Questions on a nanobody against a DUF2922 domain-containing protein

The target is a DUF2922 domain-containing protein from Bacteria.

Target sequence: MAITTTLRMSFRNQAGKTVSISLDNPKAGLTSAAVEAAMDLMIAKNIFTTSGGDLVSKYDAKLISTDTTDLYNPPA

Starting nanobody, numbered sequentially along the chain: QVQLQESGGGLVQAGGSLRLSCTVSGRTSSDYTMGWFRQAAGKGREFVAAMNWNTGPAYHTDSVKGRFTISKDSAKNTMYLQMNSLKPEDTAVYYCAHVSFRDYDDEETAKYNWGQGTQVTVSS

This is the structural model for those sequences.
Amino acid sequence: MAITTTLRMSFRNQAGKTVSISLDNPKAGLTSAAVEAAMDLMIAKNIFTTSGGDLVSKYDAKLISTDTTDLYNPPA
Amino acid sequence: QVQLQESGGGLVQAGGSLRLSCTVSGRTSSDYTMGWFRQAAGKGREFVAAMNWNTGPAYHTDSVKGRFTISKDSAKNTMYLQMNSLKPEDTAVYYCAHVSFRDYDDEETAKYNWGQGTQVTVSS
């Protein structure tokens, strides 16, 4: 049994395209307010360049948890 | 394929300084972002700092702002993290990251390339 967690932050760029940035194993205790603030800073600081231009707005953010349970493993 | 080589980690006393280096080689797009992340034992990966390679804007997380500075030397294809006023809580494996975007019809997604990491240990 293994649980993995990914934070996916999605934005719109100047061309109107959805741009997603994902981070595996984000720190514990992440709040929606902290994620929204981080996304606002990513836009304001303009540290990313996409093929459709700069990030211009937040679209959504998801914390994705996957729990993997082995039902069968190959013989050793 | 982008390859990243970190160096500059080590053991230092609290209040000391270190400079980490990350050399970029291989094929990369002209537009990308470079950054530093760290992971302390038993904890999740934490963002530290990033900069847009072409345009220069940089961002540092609040816990290191004023103490750490990200910079580059374009002639050497090298990014640096100058770490001053180090604290024991800065102890971690530091990873260099190269972030570019893969363009699809409906969306773009970030593509990360990671270095192997360099250990920084700050003793009290």

Every structure and every binding outcome below is a computer prediction; no assay has tested any of them, so whether these designs really bind is unknown.

1. The parent, meaning the best design so far, is the starting nanobody. Is it true that F101Y would leave its binding to the target unaffected? No, binding is predicted to drop sharply. F101 sits in CDR3, and in the parent its ring lies among the target's V19, I21, F48, T49 and T50. With tyrosine there, the model finds no placement it can trust, so the new contacts cannot be read. A likely reason is polarity: the mutation adds a hydroxyl to a ring that sits in largely nonpolar surroundings.

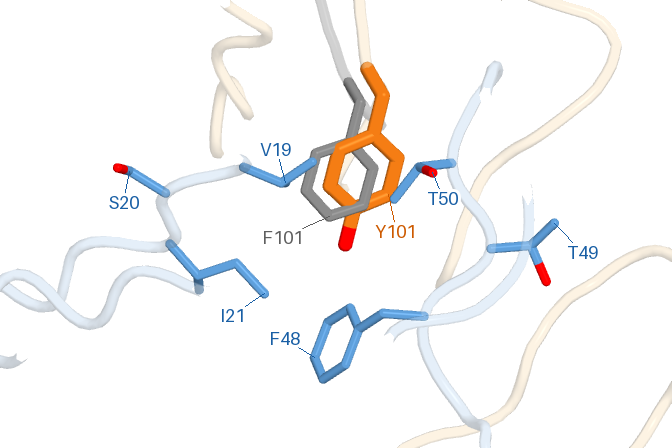
Close-up of F101Y, with the old side chain in gray, the new one in orange and the target's V19, S20, I21, F48, T49 and T50 in blue. Dashes in these pictures mark polar contacts in a single prediction; the description keeps to bonds found in a majority of the models.

2. The parent is still the starting nanobody. Is it correct to say that the N52D/D105K variant outperforms it in binding the target? Incorrect; it is predicted to underperform. In the parent, the side chain of N52 (CDR2) hydrogen-bonds to the backbone of the target's I47 and to T49, while D105 (CDR3) only grazes the target's K17. The variant's pose is too uncertain to show what replaces these contacts. Charge may matter at both sites, since aspartate brings a negative charge to position 52 and lysine sets a positive one near K17. The two mutations come together, so neither can be blamed alone.

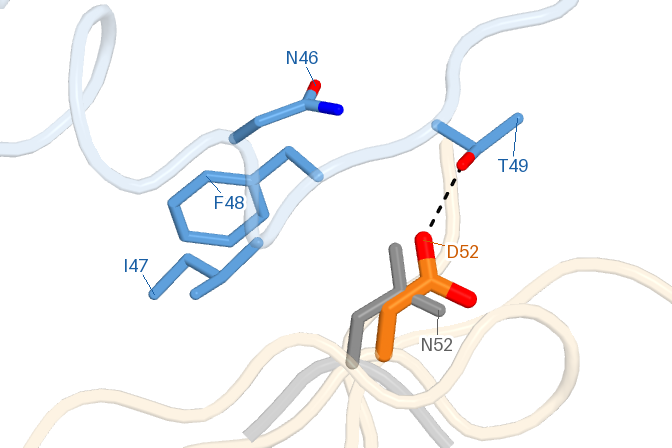
Close-up of N52D, showing the target's N46, I47, F48 and T49.

3. Tell me what T33M does to the parent's affinity for the target. It is predicted to lower it by a large margin. T33 is a CDR1 residue of the starting nanobody, which remains the parent. Its side chain hydrogen-bonds to the backbone of the target's I47 and rests against F48. The model gives no dependable pose for the methionine version. The probable cost is the hydroxyl: methionine is nonpolar and cannot replace that hydrogen bond.

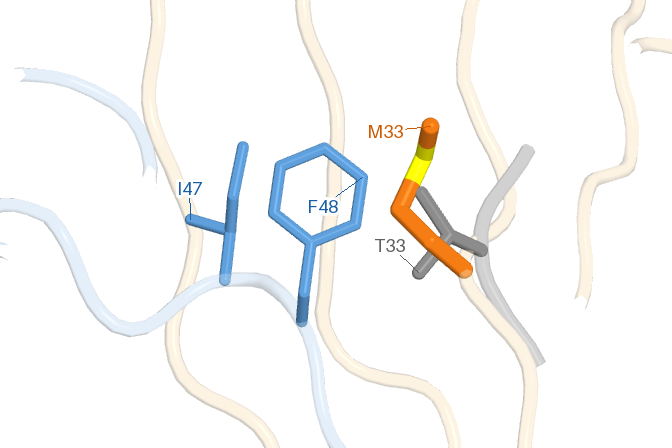
Close-up of T33M, showing the target's I47 and F48.

4. Is it true that E108P would leave binding to the target unaffected? No, a large drop in binding is predicted, and the starting nanobody stays the parent. E108, in CDR3, is the parent's busiest contact residue. Its backbone pairs with the backbones of the target's T18 and S20, and its side chain hydrogen-bonds to N13, to S51 and to the backbones of S51 and G52. No reliable pose emerges for the proline variant. Proline lacks the backbone N–H that strand-like pairing normally uses, which probably makes it a poor choice here.

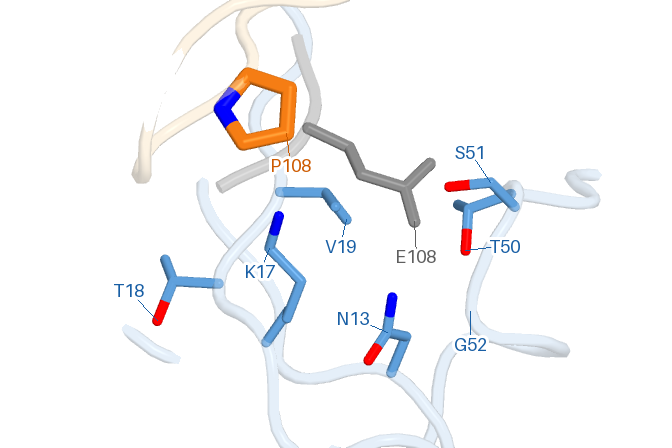
Close-up of E108P, showing the target's N13, K17, T18, V19, T50, S51 and G52.

5. Is it correct to say that the T33V/F101W variant outperforms the parent, still the starting nanobody, in binding the target? Incorrect; it is expected to fall far short. Threonine 33 gives the parent a side-chain hydrogen bond to the backbone of the target's I47, and F101 lies among V19, I21, F48, T49 and T50. Where the new side chains settle is unclear from the model. Valine is close to threonine in size but has no hydroxyl, and tryptophan is larger than phenylalanine, so either change could plausibly hurt. The pair cannot be separated.

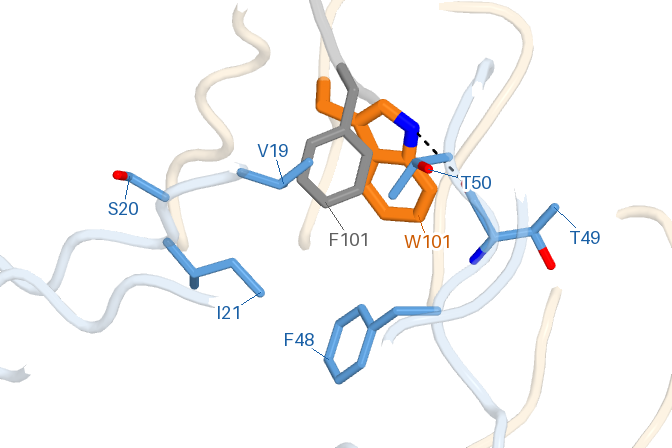
Close-up of F101W, showing the target's V19, S20, I21, F48, T49 and T50.

6. Tell me what F101H/Y104H does to the parent's affinity for the target. The prediction is that it lowers it greatly, so the starting nanobody remains the parent. Both residues are in CDR3. F101 fills the mostly nonpolar site described above, whereas Y104 hydrogen-bonds to the target's K17 through its backbone, not its side chain. The variant has no trustworthy pose. Histidine's ring is smaller and more polar than phenylalanine's, which probably suits the surroundings of position 101 poorly, but the part played by Y104H remains unknown.

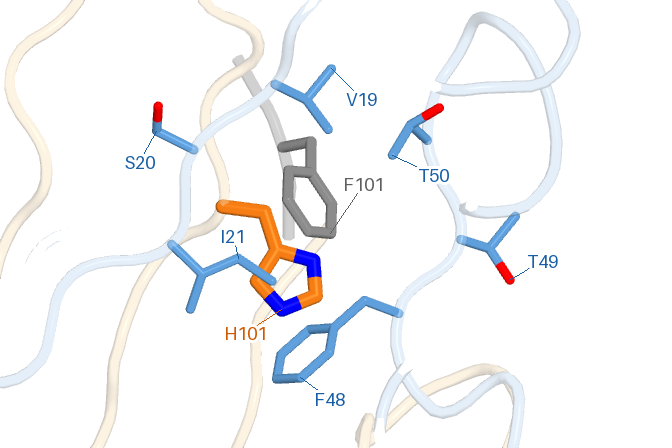
Close-up of F101H, showing the target's V19, S20, I21, F48, T49 and T50.

7. Is it true that A110G would leave binding to the target unaffected? No, binding is predicted to drop, and the starting nanobody is again the parent. A110 lies late in CDR3, where its backbone pairs with the backbone of the target's S20 and its small side chain touches I21. The model cannot place the glycine variant with confidence. Glycine has no side chain beyond a hydrogen, so the loss of the methyl group that meets I21 is a reasonable explanation.

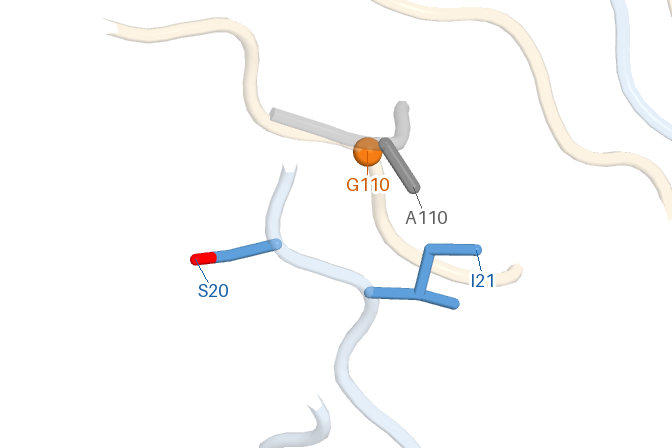
Close-up of A110G, showing the target's S20 and I21.

8. Is it correct to say that the Y59E variant outperforms the parent, the starting nanobody, in binding the target? Incorrect; it is predicted to do far worse. Y59, in CDR2, lies against L41 and K45 on a helix of the target. Glutamate might seem attractive beside the positive K45, yet the model offers no pose in which such a pairing can be trusted. The likelier problem is a charged group placed against the nonpolar L41.

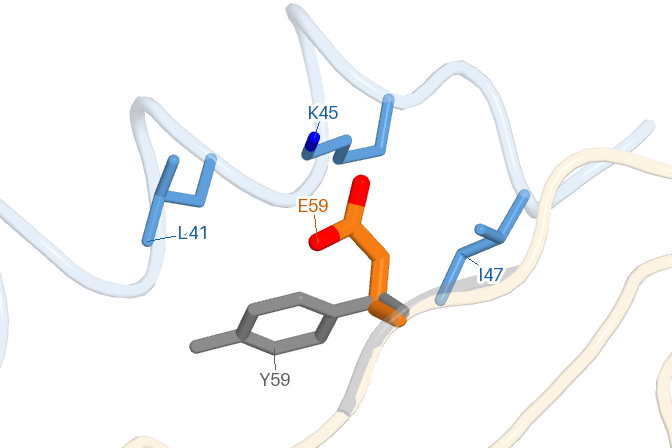
Close-up of Y59E, with the variant laid onto the earlier design's pose and the target's L41, K45 and I47 shown.

9. Tell me what P57S does to the affinity of the parent, still the starting nanobody, for the target. It is predicted to raise it. In CDR2, P57 makes only slight contact with the target's K45, N46 and I47. As serine, the side chain hydrogen-bonds to the backbone of K45, which proline's side chain cannot do, and this is a plausible source of the gain. Elsewhere, N52 gains a hydrogen bond to the backbone of N46, V99 now meets F48, and Y59 trades its contact with K45 for one with I47. P57S is carried forward, and this design becomes the parent.

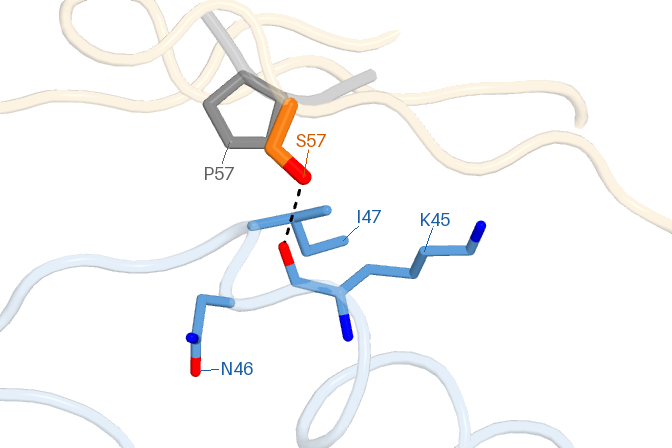
Close-up of P57S, showing the target's K45, N46 and I47.

10. Is it true that E108Y, added to the parent with S57, would leave binding to the target unaffected? No, a drop in binding is predicted, and the parent is unchanged. The CDR3 backbone still pairs with the target's T18 and S20, and the tyrosine keeps hydrogen bonds to S51 and to the backbone of G52. It loses the glutamate's hydrogen bond to N13. Nearby, D103 gives up its salt bridge with K17 and its hydrogen bond to S51, and Y104 loses its backbone hydrogen bond to K17. The bulk of the new ring may be disturbing these neighbors.

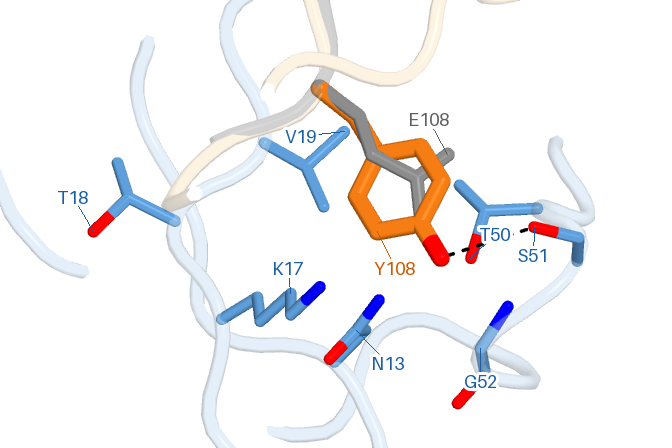
Close-up of E108Y, showing the target's N13, K17, T18, V19, T50, S51 and G52.

11. Is it correct to say that the Y59L/E108I variant outperforms the parent, which carries S57, in binding the target? Correct; it is predicted to outperform it. At position 59 in CDR2, tyrosine touches the target's L41 and I47, while leucine reaches L41, M42, K45 and I47. At position 108 in CDR3, isoleucine keeps the backbone pairing with T18 and S20 and lies against K17 and V19, but gives up all of glutamate's side-chain hydrogen bonds. The D103 salt bridge with K17 and the N52 hydrogen bond to the backbone of N46 also go. Wider nonpolar contact may outweigh these polar losses, though the two mutations are not separated. Both are carried forward, giving a parent with S57, L59 and I108.

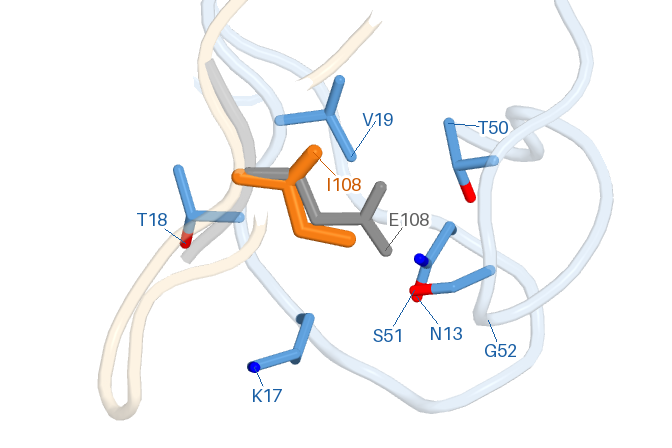
Close-up of E108I, showing the target's N13, K17, T18, V19, T50, S51 and G52.

12. Tell me what T33I does to this new parent's affinity for the target. It is predicted to lower it, so the parent stands. Here the pose is readable: the CDR1 isoleucine lies against the target's I47 and F48, but the threonine's hydrogen bond to the backbone of I47 is gone. S57 also loses its hydrogen bond to the backbone of K45, and V99 no longer meets F48. The added nonpolar contact apparently does not repay the loss of the hydroxyl.

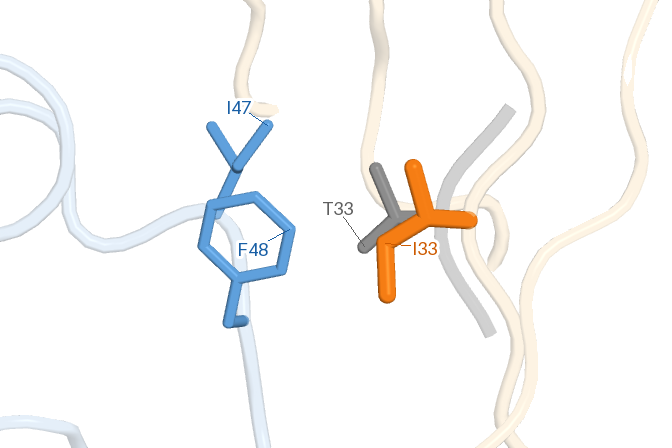
Close-up of T33I, showing the target's I47 and F48.

13. Is it true that D106Y would leave the parent's binding to the target unaffected? Yes, it is predicted to be essentially unaffected, and the parent is kept. D106 is a CDR3 residue that only brushes the target's K17 and T18, and the tyrosine only brushes K17. Such light contact probably leaves the side chain little influence. D103 does regain its salt bridge with K17, and the contacts do not show why this brings no predicted benefit.

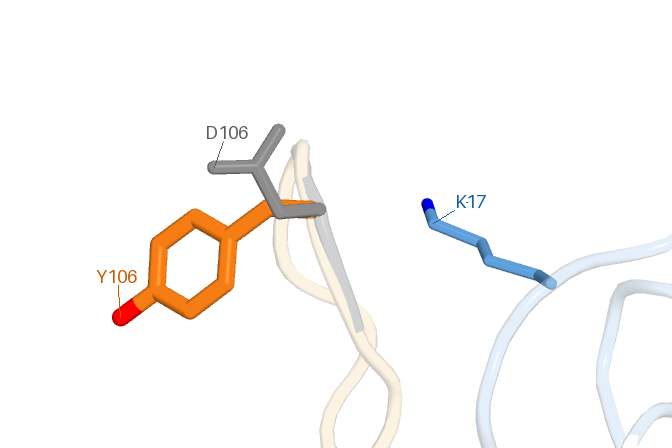
Close-up of D106Y, showing the target's K17.

14. Is it correct to say that the V99I variant outperforms the parent with S57, L59 and I108 in binding the target? Correct; better binding is predicted. Position 99 opens CDR3, and both valine and isoleucine lie against the target's F48. Isoleucine is the larger nonpolar side chain, so it may cover that ring more fully. The contact list shows no new partner, and S57 even loses its hydrogen bond to the backbone of K45, so the explanation is tentative. V99I is carried forward, and the parent now has S57, L59, I99 and I108.

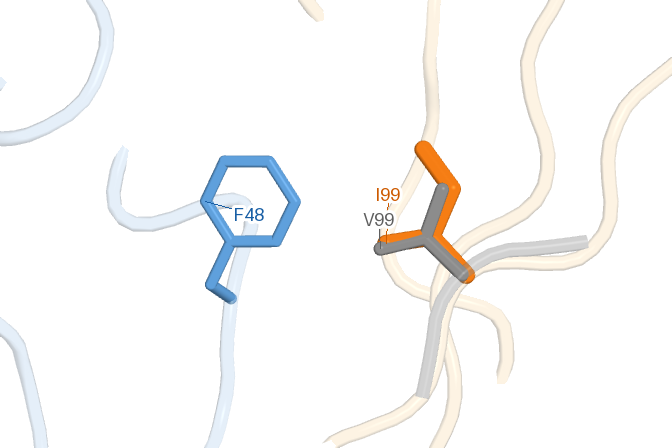
Close-up of V99I, showing the target's F48.

15. Tell me what D31V/Y112I does to this parent's affinity for the target. The prediction is that it leaves it about unchanged, and the parent stays. In CDR1, V31 keeps the contact D31 had with the target's T49. In CDR3, Y112 gives up a side-chain hydrogen bond to the backbone of S22, and isoleucine only skims I21, S22 and L23. N52 and S57 gain hydrogen bonds to the backbones of N46 and K45, while F101 loses T49 and W114 loses L23. These gains and losses may roughly cancel, but the separate effects are unknown.

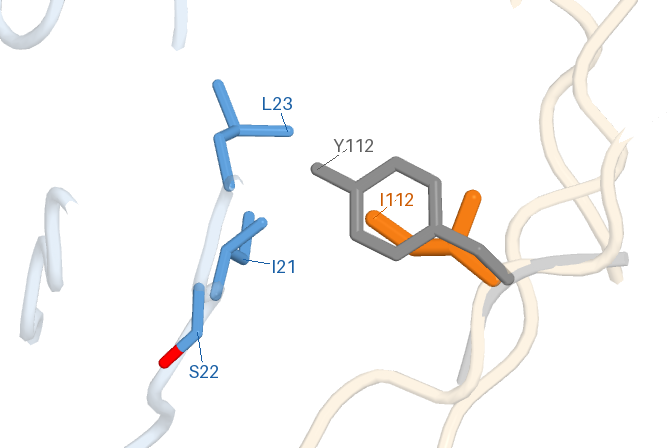
Close-up of Y112I, showing the target's I21, S22 and L23.

16. Is it true that D31V/T55S would leave the parent's binding to the target unaffected? Yes, no real change is predicted, and the parent is kept. V31 again holds the contact with the target's T49. T55, in CDR2, has no lasting contact with the target, and the serine only skims N46. With so little altered at the interface, a flat result is unsurprising.

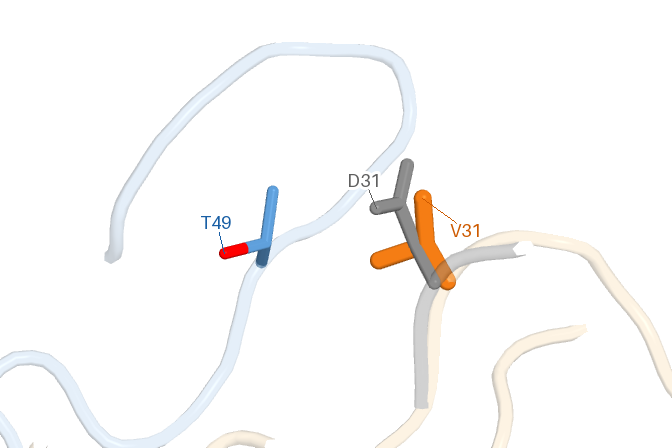
Close-up of D31V, showing the target's T49.

17. Is it correct to say that the L59F variant outperforms the parent in binding the target? Incorrect; it is predicted to underperform, and L59 stays. Phenylalanine keeps the target's L41, M42 and I47 but loses K45, and D31 loses T49. N52 and S57 gain hydrogen bonds to the backbones of N46 and K45, yet these do not rescue the prediction. A rigid aromatic ring may simply fit this patch less well than leucine.

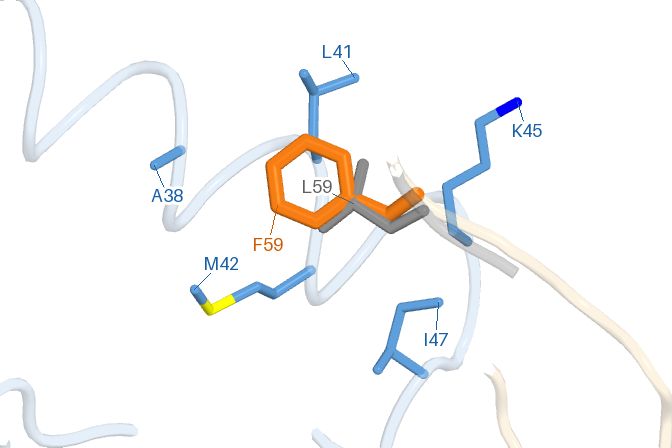
Close-up of L59F, showing the target's A38, L41, M42, K45 and I47.

18. Tell me what T33W does to the parent's affinity for the target. It is predicted to lower it greatly, so the parent is unchanged. T33 still hydrogen-bonds to the backbone of the target's I47 and touches F48. The model cannot settle the tryptophan variant into a dependable pose. Tryptophan is far larger than threonine and lacks its hydroxyl, and either difference could explain the drop.

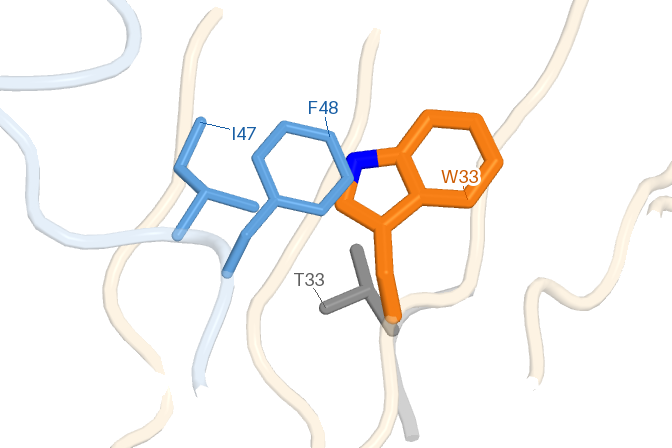
Close-up of T33W, showing the target's I47 and F48.

The best design overall is therefore the parent from the last question, the starting nanobody with P57S/Y59L/V99I/E108I. It is predicted to bind far better than the starting nanobody.

Final sequence: QVQLQESGGGLVQAGGSLRLSCTVSGRTSSDYTMGWFRQAAGKGREFVAAMNWNTGSALHTDSVKGRFTISKDSAKNTMYLQMNSLKPEDTAVYYCAHISFRDYDDEITAKYNWGQGTQVTVSS

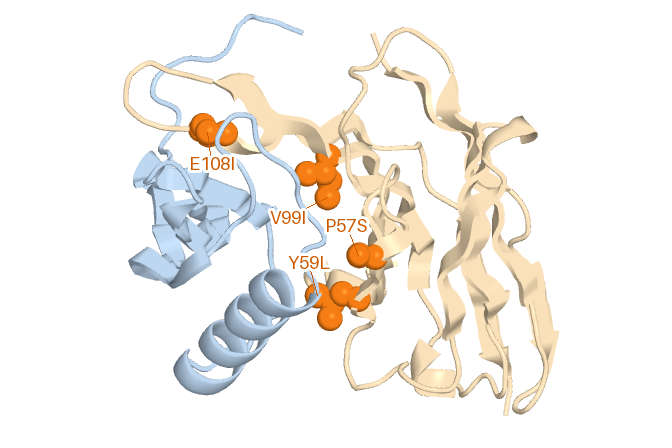
The whole final complex, with the target in pale blue, the binder in pale orange and the side chains that differ from the start as orange spheres.

What does this target want from a binder? The predictions favor nonpolar side chains of the right size over its nonpolar patches. Binder position 101 wants phenylalanine among the target's V19, I21, F48, T49 and T50: tyrosine alone is predicted to cost a great deal, and tryptophan and histidine also fare badly, though each was tested with a second mutation. Position 99 favors isoleucine over valine against the target's F48. Position 59 favors leucine against L41, M42, K45 and I47; phenylalanine is predicted to be worse, and glutamate did badly in place of the original tyrosine.

Polar groups matter where they meet the target's backbone. Position 33 wants threonine, whose side chain bonds to the backbone of I47. Methionine, isoleucine and tryptophan are each predicted to weaken binding, and valine did so alongside F101W. Serine at 57 is favored over proline, although its hydrogen bond to the backbone of K45 comes and goes between models. N52 is best kept, with the caution that N52D was tested only together with D105K.

The CDR3 backbone at positions 108 and 110 should stay free to pair with the target's T18 and S20. That argues against proline at 108, and glycine at 110 is also disfavored. Isoleucine at 108 belongs to the best design, but it arrived with Y59L, so its own share is unknown; tyrosine there is predicted to be worse than glutamate. Positions 31, 55, 106 and 112 look more forgiving, although only D106Y was tested alone. Above all, the predictions advise against putting charge or extra polarity into the nonpolar contacts, and against giving up the threonine at 33 for more bulk.